The target is a response regulator from Paenibacillus: MEAGIHREFPTMSKKINENINVALVDRDSEWCCRFAKLLETETDIHLINTSATKEEAVRASLQLDVDVVVVNATLQPSGCDGLDATKDILAKKDVPVITVASSADPEVIVEAITVGAVNFISKADM

The starting binder was a nanobody, numbered here sequentially along its chain: EVQLVESGGGLVQAGGSLRLSCAASGRDDSVSYTGWFRQAPGKERTFVARISLSSGSTYYADSVKGRFTISRDNAKNTVYLQMNSLKPEDTAIYYCAASSLPGPFEGWDYWGQGTQVTVSS

This is the structural model for those sequences.
Amino acid sequence: MEAGIHREFPTMSKKINENINVALVDRDSEWCCRFAKLLETETDIHLINTSATKEEAVRASLQLDVDVVVVNATLQPSGCDGLDATKDILAKKDVPVITVASSADPEVIVEAITVGAVNFISKADM
Amino acid sequence: EVQLVESGGGLVQAGGSLRLSCAASGRDDSVSYTGWFRQAPGKERTFVARISLSSGSTYYADSVKGRFTISRDNAKNTVYLQMNSLKPEDTAIYYCAASSLPGPFEGWDYWGQGTQVTVSS
Repeated sequence: MEAGIHREFPTMSKKINENINVALVDRDSEWCCRFAKLLETETDIHLINTSATKEEAVRASLQLDVDVVVVNATLQPSGCDGLDATKDILAKKDVPVITVASSADPEVIVEAITVGAVNFISKADM
Repeated sequence: EVQLVESGGGLVQAGGSLRLSCAASGRDDSVSYTGWFRQAPGKERTFVARISLSSGSTYYADSVKGRFTISRDNAKNTVYLQMNSLKPEDTAIYYCAASSLPGPFEGWDYWGQGTQVTVSS
């Protein structure tokens, strides 16, 4: 689990020898805490914000020095508000977005890439 | 429950330094971060800095980078904010906060009562 973090967060060409600031968008607080602990094993990657709604995510992405956004595809039990959050963020800021989801459902993967995510991660692989 | 008590505020001339302390008491095993916020007169509370209690990783607001340093002493359950090169615009009530997750805008569960910092020109 730990060794794969740098594969998922490629080097930002504009940030030579600097920390990489990550914003996470997910309603599952226990998973958010696991993700935060995973990133804390790295000296150069930092979780600087967590958001539970797309409105919070957009605000954080615009107001903070965020280098990459990790977005859960499903922010509501019955919907894919995370993919809408991805569209809204990318409409306003040129930042890499990585989608996470509980399973690697091909329809979700295709939709994530269609809305502009640069990568997809299954929570089961983490 | 966690209780947070700030100390170390006061009056200082521009260019000077202060060190704030945030002493934590009580228990909540889910708390993993301590942060500092400030509220200037007539303004909304804004983020200053935070530190992970487990790893020591830090994040600072742009307005204080290079001037302020957040640190921790886990044995004393205390987090410090060393404020150097103080400016009149740093005048504010400084609040300590704690949470399980980082987030300058949301998710801070516990707050102290604040300590006044006044920087005179």

All structures and changes in binding were predicted by computation, not measured at the bench.

## Design 1: S52R

S52R was predicted to weaken binding. S52, in the binder's CDR2, had hydrogen-bonded to E40 on a target helix. Arginine might seem a natural partner for glutamate, but the variant could not be placed reliably, perhaps because the site only had room for a short side chain.

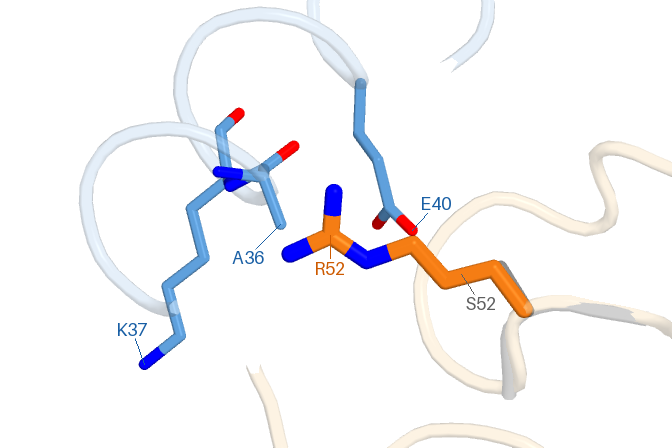
S52R overlaid on the earlier pose near target A36, K37 and E40, with the old side chain gray, the new one orange and target residues blue. Throughout, dashed lines are the polar contacts of just the one model drawn; the text counts only contacts that most of the models share.

## Design 2: P102G

The P102G variant was predicted to associate less readily than the starting design. This CDR3 proline had rested against target L47 and I48 while its backbone hydrogen-bonded to target T50. Glycine gave no dependable pose, plausibly because it removed both the packing surface and the ring's restraint on the loop.

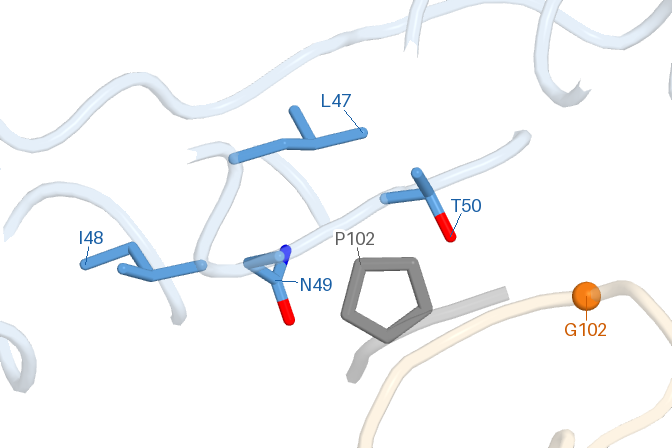
P102G overlaid on the earlier pose beside target L47, I48, N49 and T50.

## Design 3: G103L

According to the prediction, G103L made the binder worse at holding the target. The glycine had only grazed target I48, N49 and T50, yet leucine left the binding mode uncertain. The loop may have needed glycine's small size or backbone freedom.

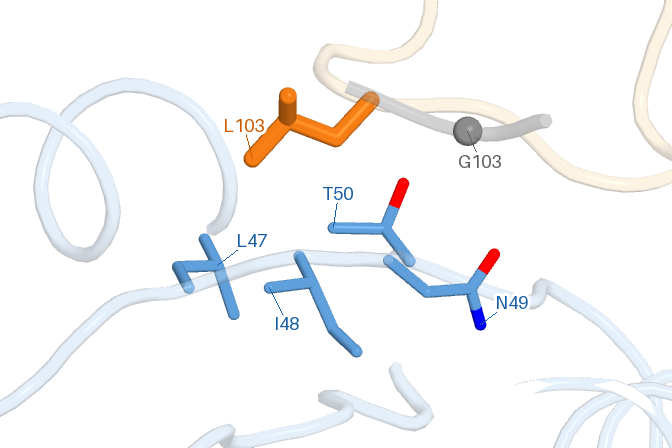
G103L beside target L47, I48, N49 and T50.

## Design 4: S99G/S100R

In modelled binding, S99G/S100R outperformed the starting design and was carried forward. Binder S100 had merely brushed target C33, whereas arginine lay against it and formed a salt bridge with target E30. Binder position 99 made no consistent contact before or after, and P102 lost its hydrogen bonds to target T50. The charge pair is a plausible source of the gain, but neither mutation was tested alone.

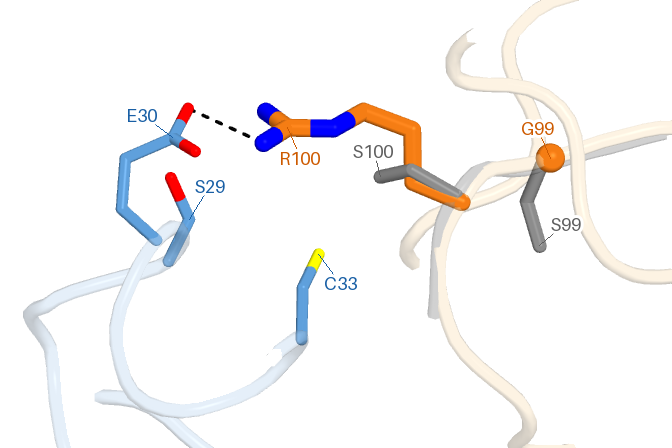
S99G/S100R with target S29, E30 and C33.

## Design 5: Y59F

On this prediction, Y59F made binding weaker than in the best design so far. The CDR2 ring still packed against target I48, but without its hydroxyl it could not bond to the backbone of target D65, probably a useful anchor. Binder F105 also left target Q63, and binder E106 lost its salt bridge to target R59.

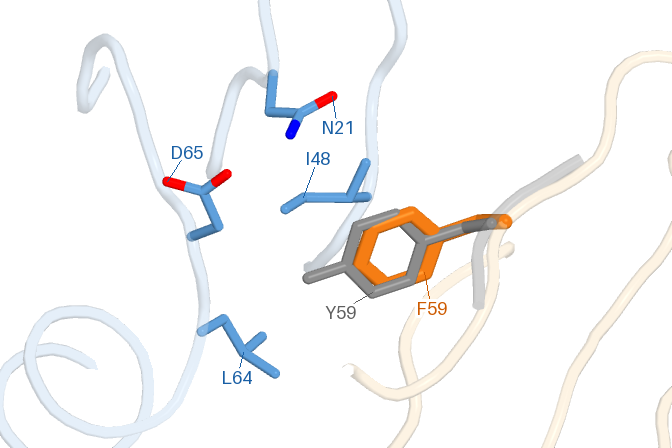
Y59F among target N21, I48, L64 and D65.

## Design 6: R100H/E106N

The R100H/E106N variant was expected to associate about as readily as the best design so far, and was not kept. Histidine preserved the packing against target C33 but not the salt bridge to E30. Asparagine gave up the bridge to target R59 and the contact with like-charged E56, hydrogen-bonding instead to target T50, while binder F105 slipped off target Q63. Gains and losses may have cancelled.

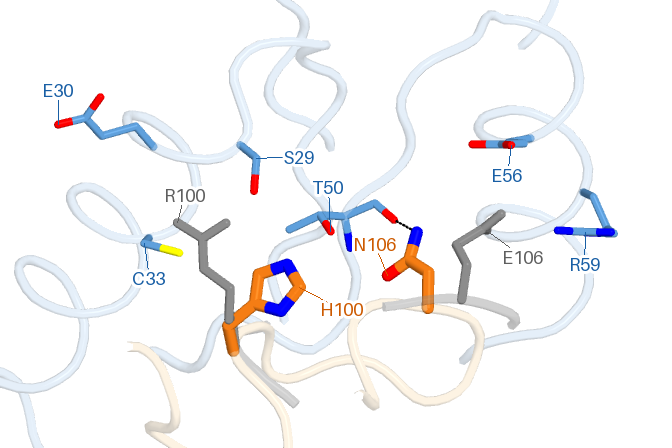
R100H/E106N with target S29, E30, C33, T50, E56 and R59.

## Design 7: Y59L/R100D

Y59L/R100D was predicted to leave the binder far worse at holding the target. The tyrosine had engaged target I48 and D65, and the arginine target E30 and C33; the variant had no credible pose. Leucine lacks the hydroxyl and aspartate could repel target E30, but their effects could not be separated.

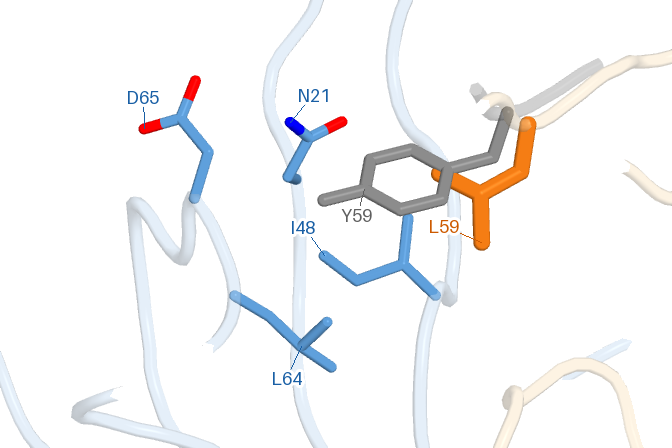
Y59L near target N21, I48, L64 and D65.

## Design 8: Y59D

Computed binding for Y59D fell far below that of the best design so far, and no reliable complex emerged. Aspartate presumably could not cover hydrophobic target I48 as the ring had, and it replaced a donor to the target D65 backbone with a charge that D65 could repel.

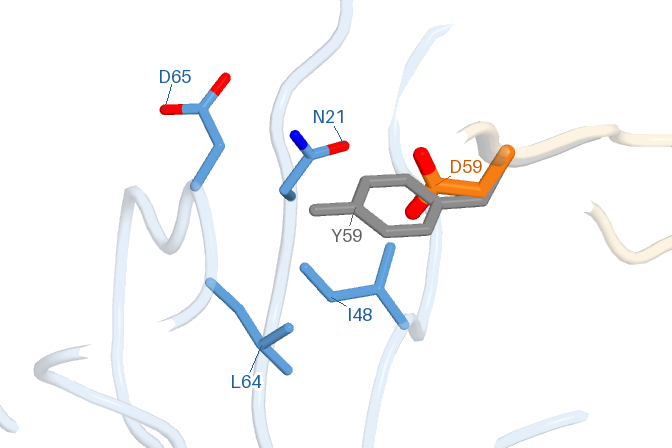
Y59D overlaid on the earlier pose near target N21, I48, L64 and D65.

## Design 9: P102I/P104Y

P102I/P104Y was predicted to make binding much weaker. Binder P102 had sat against target L47 and I48, and P104 against target N49 and L64. With both replaced, the binder found no convincing position. Added bulk or an altered loop shape could explain this, with either mutation responsible.

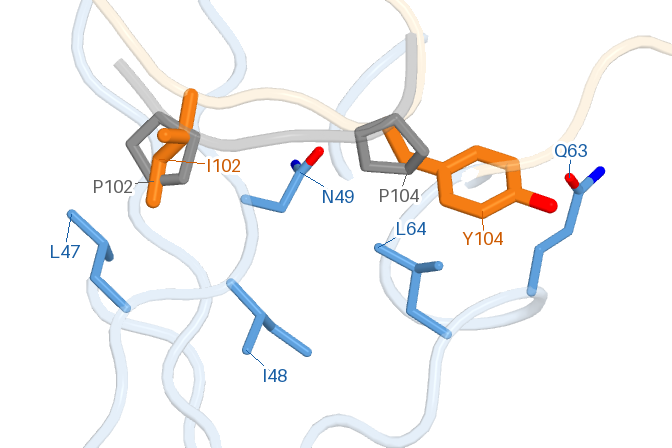
P102I/P104Y with target L47, I48, N49, Q63 and L64.

## Design 10: S55R

As modelled, the S55R variant associated less readily than the best design so far. The serine had been lying against target E40; arginine kept that contact and added a hydrogen bond to its backbone, but no salt bridge. These contacts did not explain the decline.

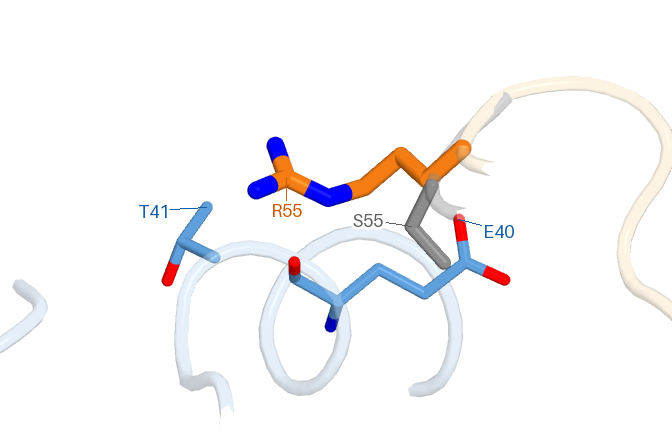
S55R beside target E40 and T41.

## Design 11: S57H

According to the prediction, S57H made the binder better at holding the target, and it joined S99G/S100R in the best design so far. The CDR2 serine had scarcely reached H46, on a target strand. Histidine both packed against it and hydrogen-bonded to it, suggesting that the larger polar ring bridged a gap.

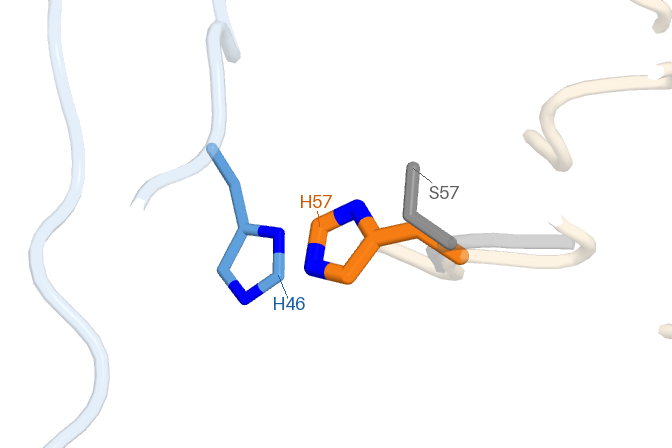
S57H next to target H46.

## Design 12: P102D

In predicted binding, P102D greatly underperformed the best design so far. There, the proline lay against target L47 and I48 and had regained its main-chain bond to target T50. Aspartate yielded no trustworthy pose, probably because burying a charge against hydrophobic residues is costly and the loop lost its brace.

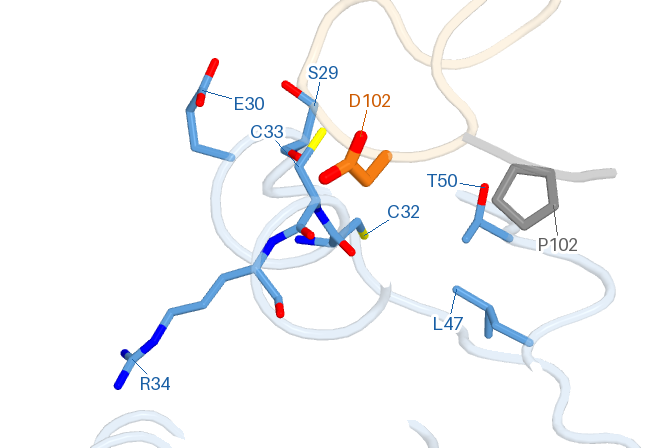
P102D overlaid on the earlier pose with target S29, E30, C32, C33, R34, L47 and T50.

## Design 13: P104K

On this prediction, P104K weakened binding greatly. Proline's packing against target N49 and L64 gave way to hydrogen bonds from the lysine backbone to N49 and from its side chain to target Q63. Binder F105 came off target A60 and L64, and binder E106 lost its bridge to target R59. A long, charged side chain seemed poorly suited to this partly hydrophobic patch.

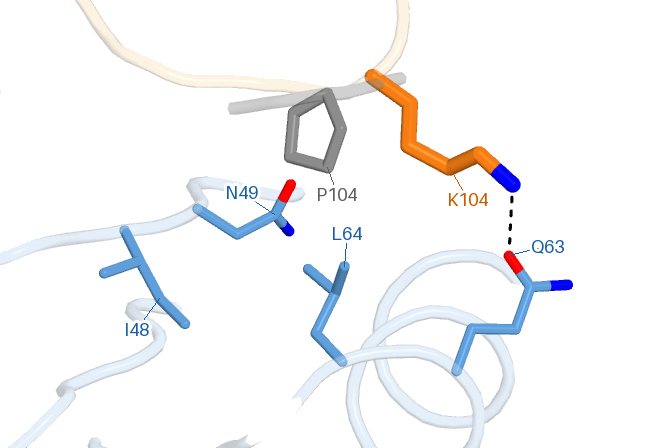
P104K with target I48, N49, Q63 and L64.

## Design 14: L101A

The L101A variant was expected to associate far less readily than the best design so far. Leucine had nestled against target C32, C33 and T50, while alanine only skimmed T50, and binder R100 lost its contact with C33. Binder P102 gained packing against target N49 and T50, apparently too little to replace the missing hydrophobic bulk.

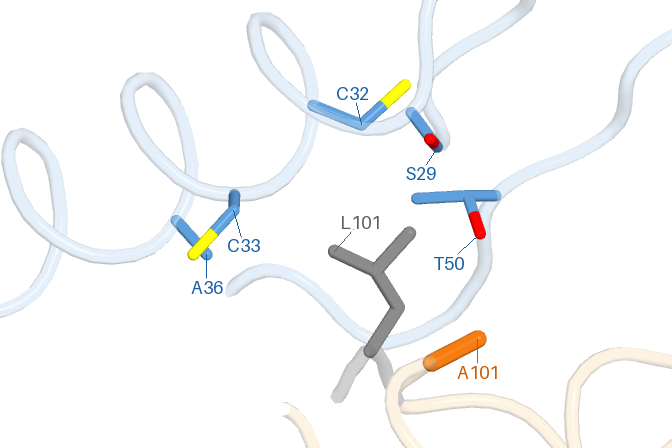
L101A among target S29, C32, C33, A36 and T50.

## Design 15: Y33F

Y33F loosened the binder's predicted hold on the target. The CDR1 tyrosine had hydrogen-bonded to target E40, which phenylalanine hardly touched, so the hydroxyl probably mattered. Farther away, binder F105 lost target A60 and L64, and the bridge from binder E106 to target R59 broke.

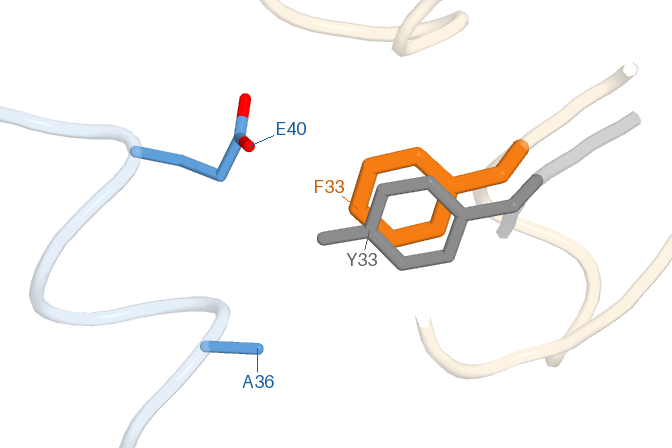
Y33F beside target A36 and E40.

## Design 16: P104A

The P104A variant's modelled binding surpassed the best design so far, and the mutation was kept. Alanine still packed against target L64 and exchanged proline's packing on target N49 for a hydrogen bond from its own backbone. The binder's P102 backbone gained a bond to target T50, although F105 left target L64 and E106 lost its bridge to target R59. Replacing proline frees a backbone NH, but lysine had also bonded to N49, so alanine's small, nonpolar side chain probably mattered too.

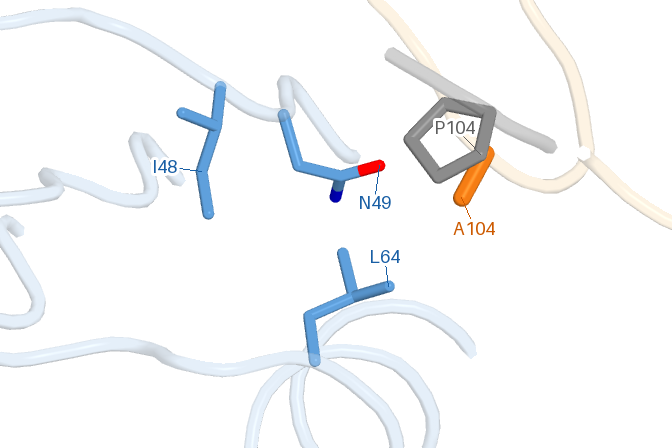
P104A with target I48, N49 and L64.

## Design 17: V31I

V31I was predicted to leave binding about the same and was not retained. Neither side chain at this CDR1 position made lasting contact with the target, so the extra carbon presumably had little to act on.

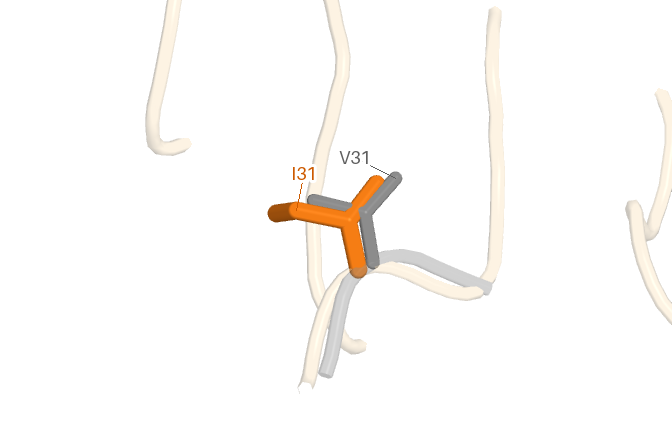
V31I, with no target residue close enough to draw.

## Design 18: A104S

The A104S variant was computed to associate less readily than the best design so far. Serine only grazed target N49, losing alanine's backbone bond to it and the packing against target L64. Binder Y33 also lost its bond to target E40. A hydroxyl probably suited the neighbouring leucine less well than a bare methyl.

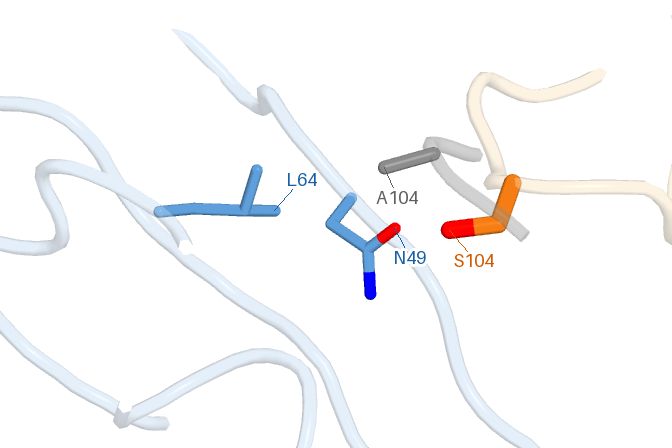
A104S beside target N49 and L64.

## The final design

The best design overall was S99G/S100R/S57H/P104A: EVQLVESGGGLVQAGGSLRLSCAASGRDDSVSYTGWFRQAPGKERTFVARISLSSGHTYYADSVKGRFTISRDNAKNTVYLQMNSLKPEDTAIYYCAAGRLPGAFEGWDYWGQGTQVTVSS

Its predicted binding was far better than that of the starting design, although the modelled interface was only moderately certain.

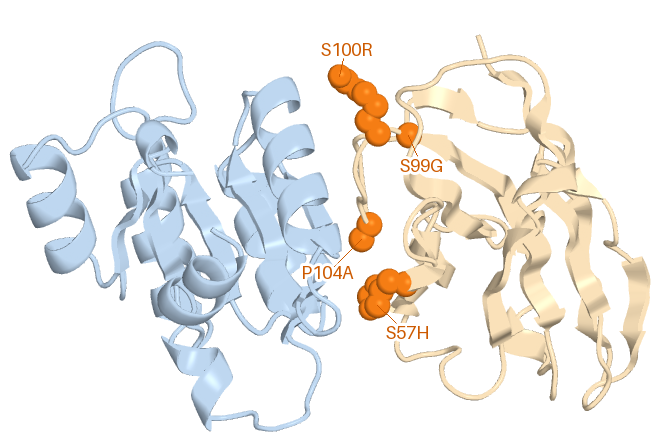
The final complex, with the target pale blue, the binder pale orange and side chains changed from the start shown as orange spheres.

## What this target wants

The predictions favored a compact, nonpolar CDR3 core: leucine at binder 101 against target C32, C33 and T50, proline at 102 against target L47 and I48, and glycine at 103. Alanine did best at binder 104, touching target L64 while its backbone bonded to target N49. On the flanks, binder F105 ended up against target R59, A60 and Q63, and R100, introduced together with G99, reached target S29, E30 and C33. The salt bridge from binder E106 appeared dispensable, with framework E44 pairing with target R59 in the final model.

In the other loops, the predictions favored well-placed hydrogen bonds: hydroxyls at binder 33, 52 and 55 around target E40, histidine at 57 against target H46, and tyrosine at 59 spanning target I48 and the D65 backbone. Binder R50 bonded to the target L47 backbone but was never varied.

They argued against removing the hydroxyls of binder Y33 or Y59, shrinking L101, replacing P102, putting leucine at 103, or placing aspartate at 59 or lysine or serine at 104. Nor was opposite charge enough: beside target E40, they preferred serine to arginine at both 52 and 55.